# Fitting a nanobody to a glycerol dehydratase reactivation factor

A patch that mixes oily and polar side chains asks a binder to cover nonpolar surface without leaving the neighbouring polar groups short of partners. This site, on a glycerol dehydratase reactivation factor from Propionibacteriaceae, posed that problem, with leucines, a valine and a tyrosine set among an aspartate, an asparagine and a glutamine.

Target sequence: MRIPPAESPTIELFAATGLDERQLSAVLLGVEEEGVPCVVSHREELNPLVLAKSAATSSRLGVGIGMSLDYAVVTLDKLPEARPYIVVQSTSAEAARLLGSNAARIVKRIPLRGFTERNQ

Starting nanobody: QVQLQESGGGLVQAGGSLRLSCAASGSISSIYFMDWDRQAPGKQRELVATISSSGKALYADSVKGRFTISRDNAKNTVYLQMNSLKPEDTAVYYCNAFVEDRGGDNPSYWGQGTQVTVSS

Modelled complex:
């Protein structure tokens, strides 16, 4: 299976192994609905902040998603690891989908959805 | 400011058990999640187990099935129950608390560590 060409920049999503597949799928659906490509990689790293920062640094769009424990984290390559852009502690598919949508909306520079409601 | 104090380390024969404790004090409401890490002589520090504020836990493959991380939120204490100990578990064990600080850039706080030695 071929990976997309490098000129097709993507949001990067780094996931800890053993993550809930339904939450991962929901995040990806949210990103896809906004029309921004996203690539998932699995890592042995378990810290969601480290995952998100590493993903953002690897992304040519400068936006990364880290998923571990019951957290999903969106951050930017220019932000410090300890101060990510969005942190959600959630088990619902709706919250995961919204976080994915907002990661893409950061790339598109359009208003985020439900941001203040989801900052837990 | 978060302060962490580990206890419960010691010398134990292979196959034995130990329970480590990490008591947190100070700005406890800022704690995002907590880890146990370990560092053996001549090796890099490695994550052993992590636990979220809701009690969701993940483990390194090397300790799965033998170690259990748990949390007592009323006491602000995290525990590591270590069973079926092996000589390769010999290390200094560190407690680590990751903090979320929307106004600062303060990633985490570490305890001083507690020595665990497993004799063959």
């Amino acid at each position: 299976m071929r990976i997309p060409p490098a000129e097709s920049p993507t949001i990067e999503l780094f996931a800890a192994t053993g993550l809930d597949e339904r939450q991962l799928s929901a995040v990806l659906l949210g990103v896809e609905e906004e029309g921004v490509p996203c690539v998932v990689s699995h890592r042995e790293e378990l810290n969601p902040l480290v995952l998100a920062k590493s993903a953002a640094t690897s992304s040519r769009l400068g936006v990364g998603i880290g998923m571990s424990l019951d957290y999903a984290v969106v951050t930017l390559d220019k932000l410090p690891e300890a101060r990510p852009y969005i942190v959600v502690q959630s088990t619902s598919a709706e919250a995961a989908r919204l976080l994915g949508s907002n990661a893409a909306r950061i790339v598109k520079r359009i208003p985020l959805r439900g941001f203040t409601e989801r900052n837990q | 400011q978060v302060q962490l104090q580990e206890s419960g380390g010691g010398l134990v024969q292979a196959g034995g058990s130990l329970r480590l404790s990490c008591a947190a004090s100070g700005s406890i409401s800022s704690i995002y999640f907590m880890d146990w890490d370990r560092q053996a002589p001549g090796k890099q520090r490695e994550l052993v187990a992590t636990i979220s504020s809701s009690g969701k836990a993940l483990y390194a493959d090397s300790v799965k099935g033998r170690f259990t991380i748990s949390r007592d939120n009323a006491k602000n204490t995290v525990y590591l129950q270590m069973n079926s100990l092996k000589p390769e578990d010999t290390a200094v064990y560190y407690c680590n608390a990751f903090v979320e600080d929307r106004g600062g850039d303060n990633p985490s706080y570490w305890g001083q560590g507690t020595q665990v030695t497993v004799s063959s």

All structures and binding changes here came from computational prediction, and none was measured. Numbering runs sequentially along each chain, without an antibody scheme.

In the starting model, the binder's CDR1 lay against target Tyr71 and its neighbours, while CDR2 met the loop holding target Leu69 and Asp70. Each step was compared with the parent sequence, the best design up to that point.

## 1. Thr50Tyr and Ser53His

With Thr50Tyr and Ser53His in CDR2, predicted affinity fell sharply, and no reliable pose emerged. Thr50 had rested against target Leu46 and Leu69, while Ser53 hydrogen-bonded to target Gln89 and, through backbone, to Tyr71. Rings may have been hard to accommodate here, though the two effects could not be separated.

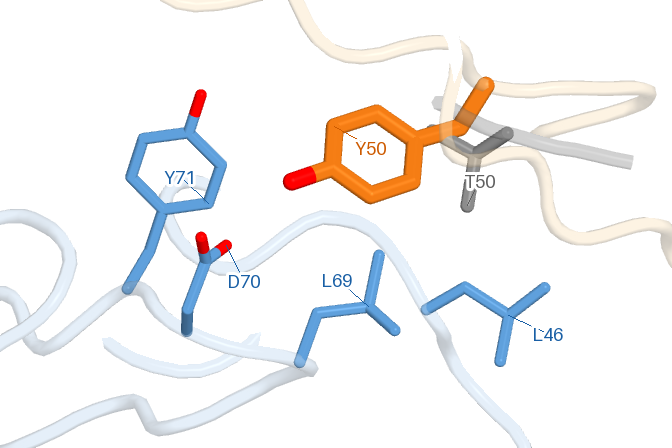
Thr50Tyr beside target Leu46, Leu69, Asp70 and Tyr71, with the old side chain gray, the new one orange and target residues blue. The close-ups each come from a single predicted structure, whose polar contacts are dashed; only those that persist from model to model count as bonds in the text.

## 2. Ser54Gly and Lys56Val

The variant carrying Ser54Gly and Lys56Val was predicted to bind far worse and could not be placed with confidence. Glycine removed the hydroxyl suited to Ser54's hydrogen bond with target Asp70. Valine shortened the chain that Lys56 had laid against target Leu69. Either loss could have mattered.

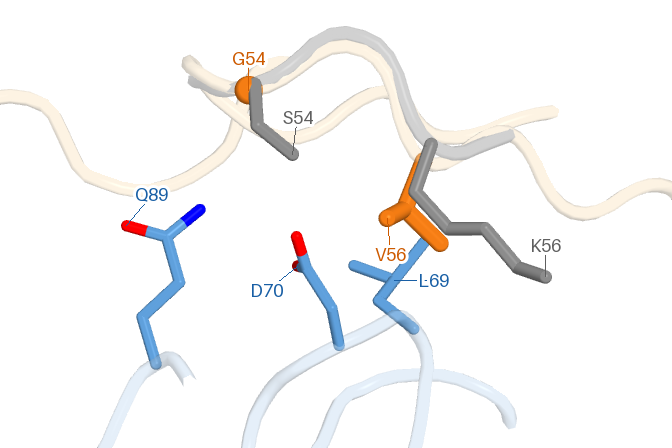
Lys56Val and Ser54Gly, laid onto the earlier pose, near target Leu69, Asp70 and Gln89.

## 3. Tyr32Phe

Tyr32Phe, in CDR1, was predicted to bind better and became the parent sequence. The residue kept its backbone hydrogen bond to target Tyr71 and its packing against Tyr71 and Val87, and now also reached target Leu49. A ring without a hydroxyl probably suited these nonpolar surroundings better.

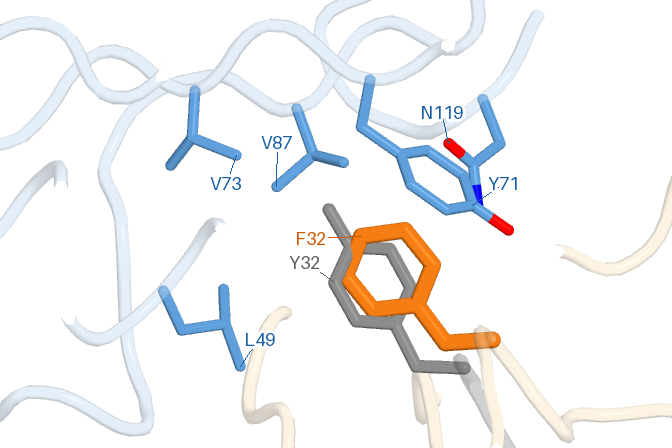
Tyr32Phe among target Leu49, Tyr71, Val73, Val87 and Asn119.

## 4. Thr50Arg and Phe98Tyr

Together, Thr50Arg and Phe98Tyr were predicted to be very harmful, leaving no dependable model of the complex. Arginine brought a charge to a CDR2 position facing target Leu46 and Leu69, plausibly a poor match. Phe98, in CDR3, had only grazed target Asn47 and Leu49, and the added hydroxyl's share of the damage was unknown.

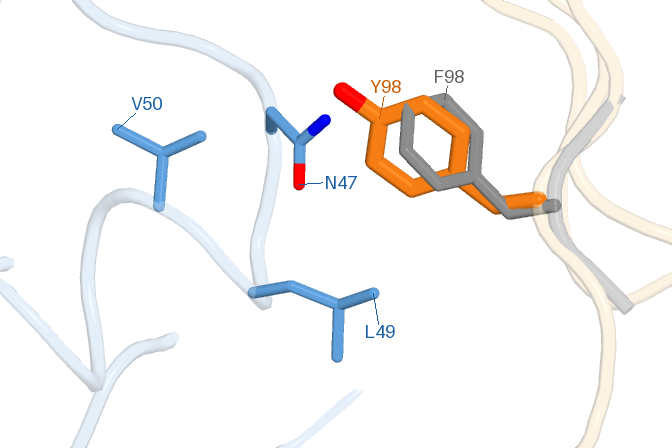
Phe98Tyr, laid onto the earlier pose, near target Asn47, Leu49 and Val50.

## 5. Phe32Leu

Phe32Leu lowered predicted affinity. Leucine preserved the contacts with target Tyr71 and Val87 but no longer reached Leu49, and binder Asn106 lost a backbone hydrogen bond to target Ala82. Being nonpolar was apparently not enough, and the ring's size and shape seemed to count too.

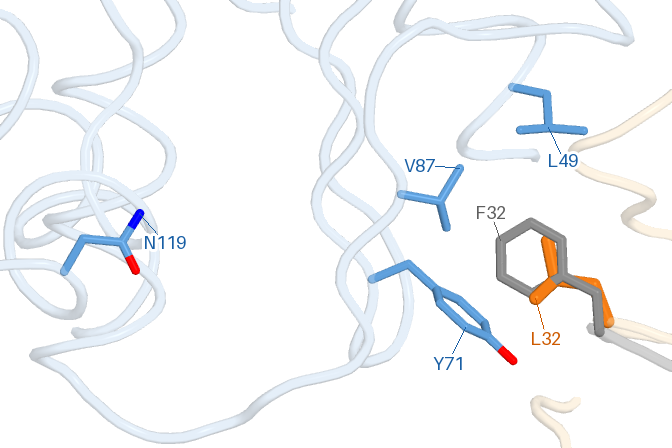
Phe32Leu beside target Leu49, Tyr71, Val87 and Asn119.

## 6. Phe33Gly

The Phe33Gly variant was predicted to bind worse. This CDR1 ring had nestled among target Asn47, Pro48, Leu49, Leu69 and Tyr71, whereas glycine made no lasting contact. The binder shifted, bringing its Phe98 against target Leu46 and Asn47 but separating its Thr50 from Leu69 and its Leu58 from Leu46. The ring appeared to help set the whole pose.

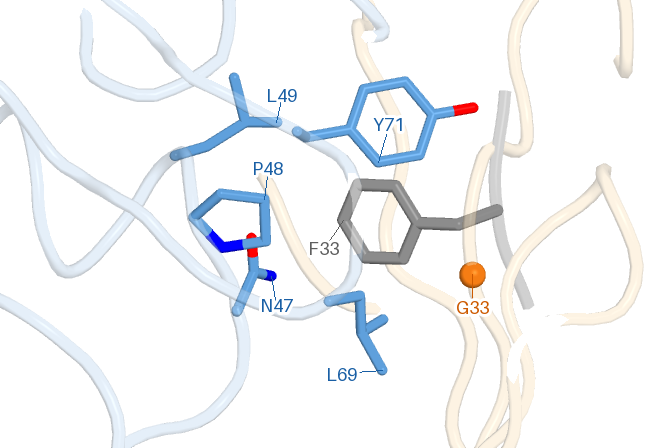
Phe33Gly amid target Asn47, Pro48, Leu49, Leu69 and Tyr71.

## 7. Lys56Gly

Predicted affinity dropped steeply with Lys56Gly, and the pose became uncertain. Lysine's hydrocarbon stem can cover a leucine, here target Leu69, while its charged tip stays in water. Glycine offered no such cover and may also have loosened CDR2.

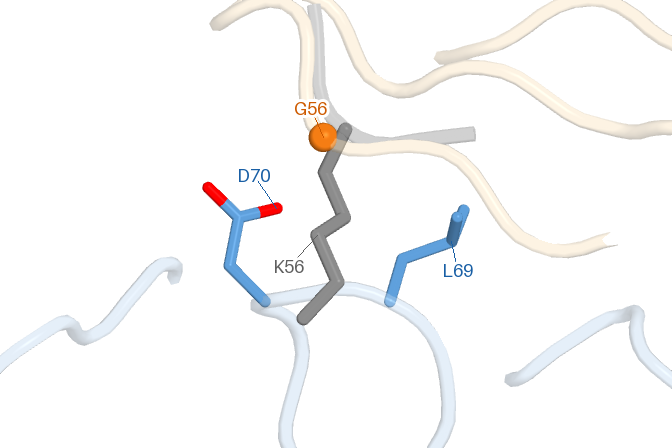
Lys56Gly next to target Leu69 and Asp70.

## 8. Ser53Pro and Phe98Met

Ser53Pro with Phe98Met was predicted to bind much worse, with no trustworthy placement. Proline lacks both a hydroxyl and a backbone NH, so it probably could not reproduce Ser53's bonds to target Tyr71 and Gln89. Methionine also replaced a ring that had brushed target Asn47 and Leu49, so the cause remained ambiguous.

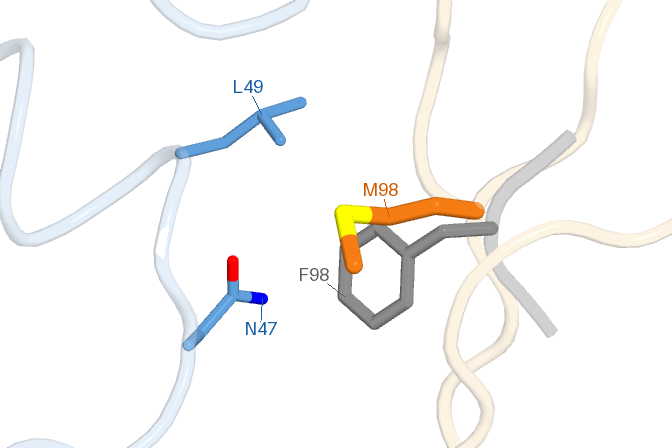
Phe98Met near target Asn47 and Leu49.

## 9. Ser54Tyr

On its own, Ser54Tyr was predicted to be severely harmful, and no convincing complex formed in the model. Serine had hydrogen-bonded to target Asp70. Tyrosine also has a hydroxyl, but holds it much farther from the backbone, likely too far to serve the same partner.

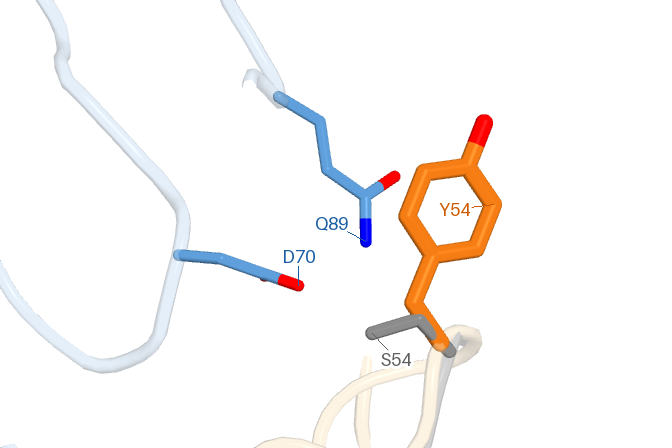
Ser54Tyr near target Asp70 and Gln89.

## 10. Ser30Arg and Glu100Arg

Predicted affinity rose with Ser30Arg in CDR1 and Glu100Arg in CDR3, and both joined the parent sequence. Neither original residue had a steady contact. Arg100 now lay against target Val87, while Arg30 still had no regular partner. The added packing or the more positive charge might have helped, but neither mutation was tested alone.

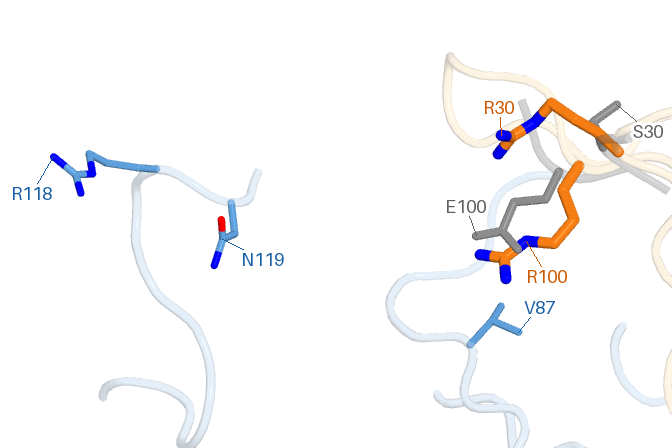
Glu100Arg and Ser30Arg with target Val87, Arg118 and Asn119.

## 11. Thr50Trp and Asn106Ile

Combining Thr50Trp and Asn106Ile gave a variant predicted to bind worse. Trp50 kept target Leu69 and exchanged Leu46 for Asn47 and Pro48. In CDR3, Ile106 retained target Leu49 and the backbone bond to Ala82 and added Pro84, but lacked asparagine's side-chain bond to the Ala82 backbone.

Elsewhere, binder Phe33 gained target Leu49 but lost Leu69, and binder Arg100 left Val87. The larger ring at position 50 could evidently fit, though perhaps at its neighbours' expense.

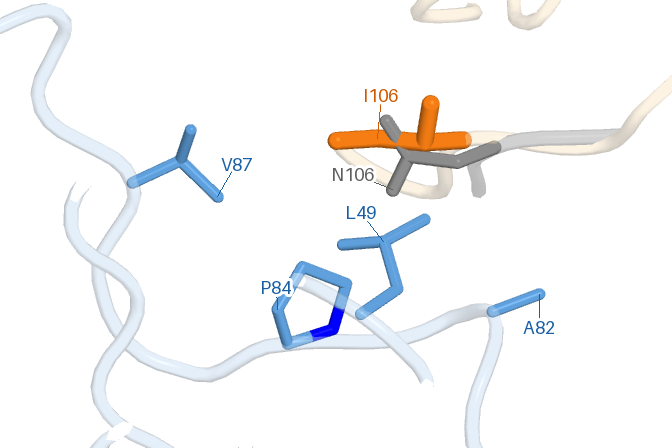
Asn106Ile beside target Leu49, Ala82, Pro84 and Val87.

## 12. Pro107Gly and Ser108Thr

The CDR3 pair Pro107Gly and Ser108Thr was predicted to be helpful and was carried forward. Neither position had a steady contact in the parent sequence, and afterwards Gly107 only skimmed target Ala82, and Thr108 target Leu49 and Ala82.

The larger changes lay elsewhere. Binder Arg30 and Asp35 gained hydrogen bonds to target Gln89 and Asn47, respectively, and Phe33 gained packing against Leu49. Meanwhile, binder Phe32 lost Leu49, Thr50 lost Leu46, and Ser53 lost its backbone bond to Tyr71. A more flexible CDR3 may have let the interface resettle, although neither mutation could be credited individually.

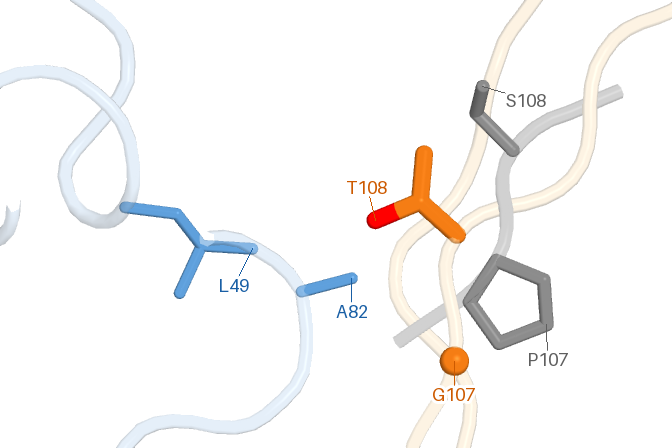
Ser108Thr and Pro107Gly near target Leu49 and Ala82.

## 13. Leu58Ala and Asp105Glu

With Leu58Ala and Asp105Glu, predicted affinity fell. In CDR3, Glu105 turned a glancing contact with target Arg83 into a salt bridge. In CDR2, however, Ala58 touched only target Leu46, where leucine had also covered Leu69, and binder Asp61 came near the like-charged target Glu44. These costs apparently outweighed the new ion pair.

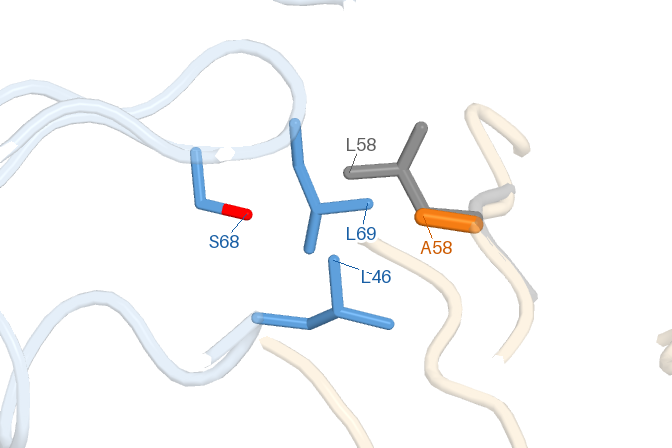
Leu58Ala beside target Leu46, Ser68 and Leu69.

## 14. Asn106Asp

Asn106Asp was predicted to be harmless, with essentially no change, and the parent sequence was kept. By now this position made only faint contact with target Ala82 and Arg83, and aspartate did the same. The new negative charge formed no salt bridge with that arginine.

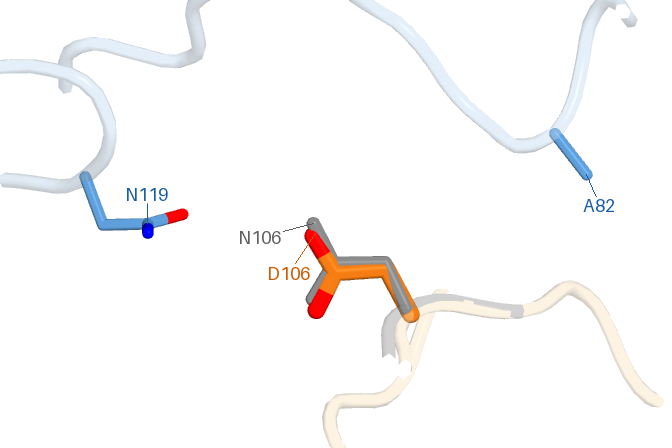
Asn106Asp with target Ala82 and Asn119.

## 15. Phe33Tyr and Leu58Val

The Phe33Tyr and Leu58Val variant was predicted to bind far worse and had no well-defined pose. Tyrosine added a hydroxyl to a ring surrounded by target Asn47, Pro48, Leu49, Leu69 and Tyr71. Valine shortened the side chain that had spanned target Leu46 and Leu69. Either could have spoiled a close fit.

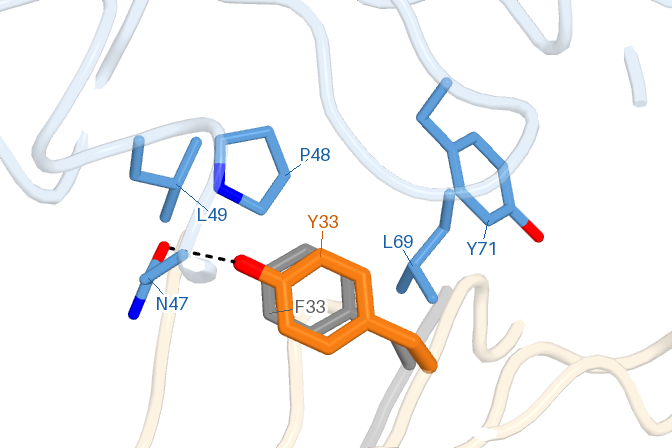
Phe33Tyr among target Asn47, Pro48, Leu49, Leu69 and Tyr71.

## 16. Phe33Thr

Phe33Thr sent predicted affinity sharply down, and the binder could not be positioned reliably. Small, polar threonine presumably could not fill the space between the target's Pro48–Leu49 helix and its Leu69 and Tyr71. The contacts did not explain why it fared worse than glycine had in an earlier parent sequence.

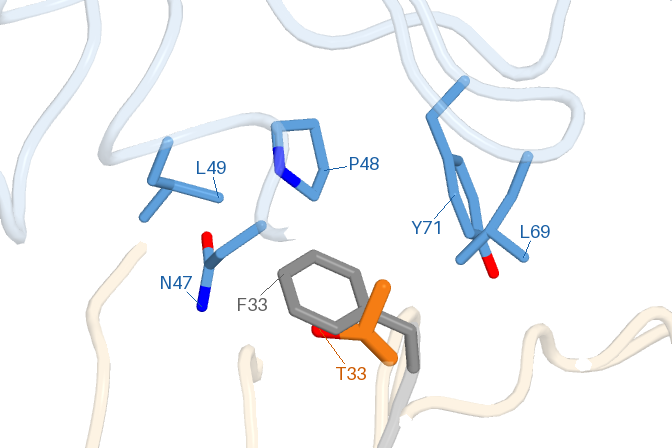
Phe33Thr facing target Asn47, Pro48, Leu49, Leu69 and Tyr71.

## 17. Arg30Ser and Ile51Lys

Arg30Ser, a reversion, together with Ile51Lys was predicted to be harmful. Ser30 lost arginine's hydrogen bond to target Gln89, while CDR2 position 51 stayed in marginal contact with target Leu69. The missing bond was a plausible cause, but lysine could also have disturbed the nanobody's own packing.

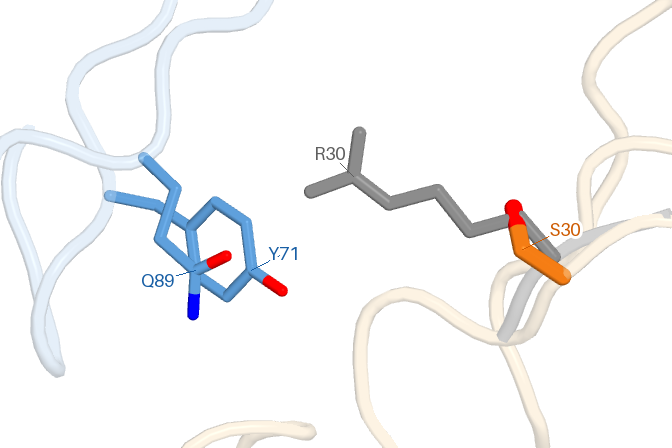
Arg30Ser near target Tyr71 and Gln89.

## 18. Leu58Trp

Leu58Trp was predicted to bind much worse, yielding no credible arrangement of the two proteins. Leucine had fitted against target Leu46 and Leu69, and the broad, rigid indole was probably too bulky. With the smaller replacements also faring poorly, albeit in pairs, this position seemed sensitive to shape.

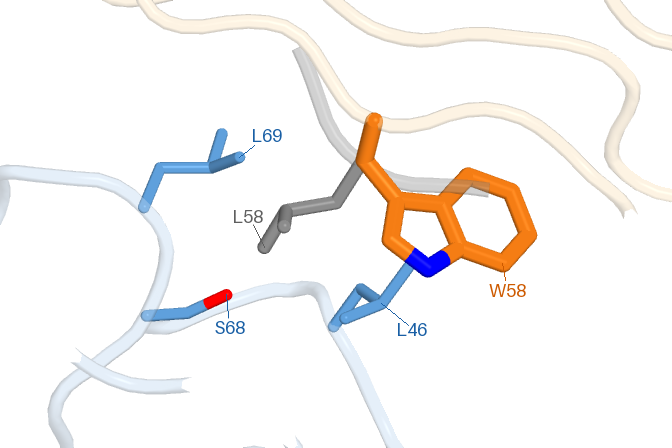
Leu58Trp beside target Leu46, Ser68 and Leu69.

## 19. Phe33Val and Asp105Trp

Predicted affinity fell a long way with Phe33Val and Asp105Trp, and the pose was left unresolved. Valine was nonpolar but probably too short to replace Phe33's contacts, from target Asn47 across to Tyr71. That agreed with the other mutations there, although tryptophan in place of Asp105, which had lightly touched target Arg83, may have contributed.

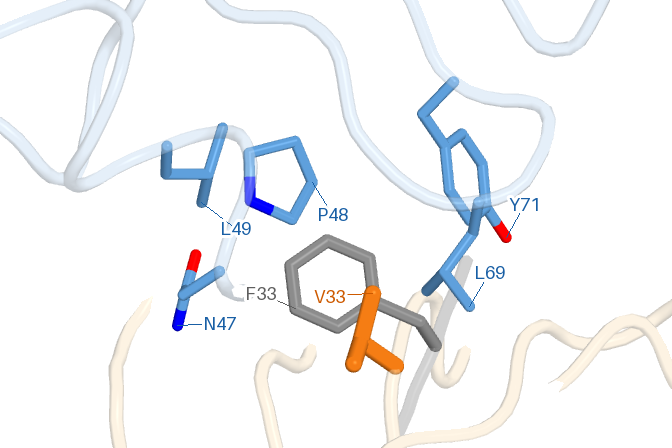
Phe33Val amid target Asn47, Pro48, Leu49, Leu69 and Tyr71.

## The best design and what this target wants

The best design came from step 12 and carried Ser30Arg, Tyr32Phe, Glu100Arg, Pro107Gly and Ser108Thr. It was predicted to bind far better than the starting nanobody, with a confidently modelled interface.

Final sequence: QVQLQESGGGLVQAGGSLRLSCAASGSISRIFFMDWDRQAPGKQRELVATISSSGKALYADSVKGRFTISRDNAKNTVYLQMNSLKPEDTAVYYCNAFVRDRGGDNGTYWGQGTQVTVSS

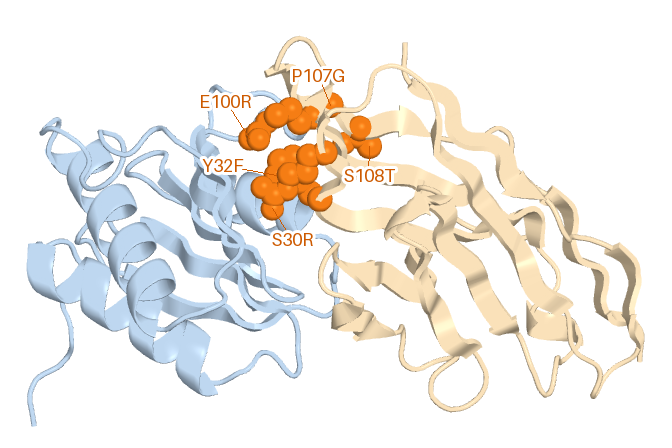
The final complex, with the target pale blue, the binder pale orange and side chains that differ from the start as orange spheres.

The predictions favored phenylalanine at binder position 33, amid target Asn47, Pro48, Leu49, Leu69 and Tyr71, and at position 32, against Tyr71 and Val87. Binder Thr50, Lys56 and a leucine-sized residue at 58 covered target Leu69. Binder Leu58 and framework Leu47 met target Leu46, while binder Phe98 lay against Leu49, Pro84 and Val87.

Around this core, the models favored small hydrogen-bonding side chains in CDR2, with Ser52 and Ser54 serving target Asp70, and Ser53 serving Tyr71 and Gln89. Binder Arg30 also reached Gln89, and Asp35 paired with target Asn47, though neither bond's value was isolated.

The predictions argued against shrinking the CDR1 rings, stripping the side chain from position 56, or adding bulk at 54 or 58. Larger residues at 50 and 53 also fared poorly, but only paired mutations tested them. The best prospects for predicted gains lay in subtle changes to the core and in loop positions with little direct contact.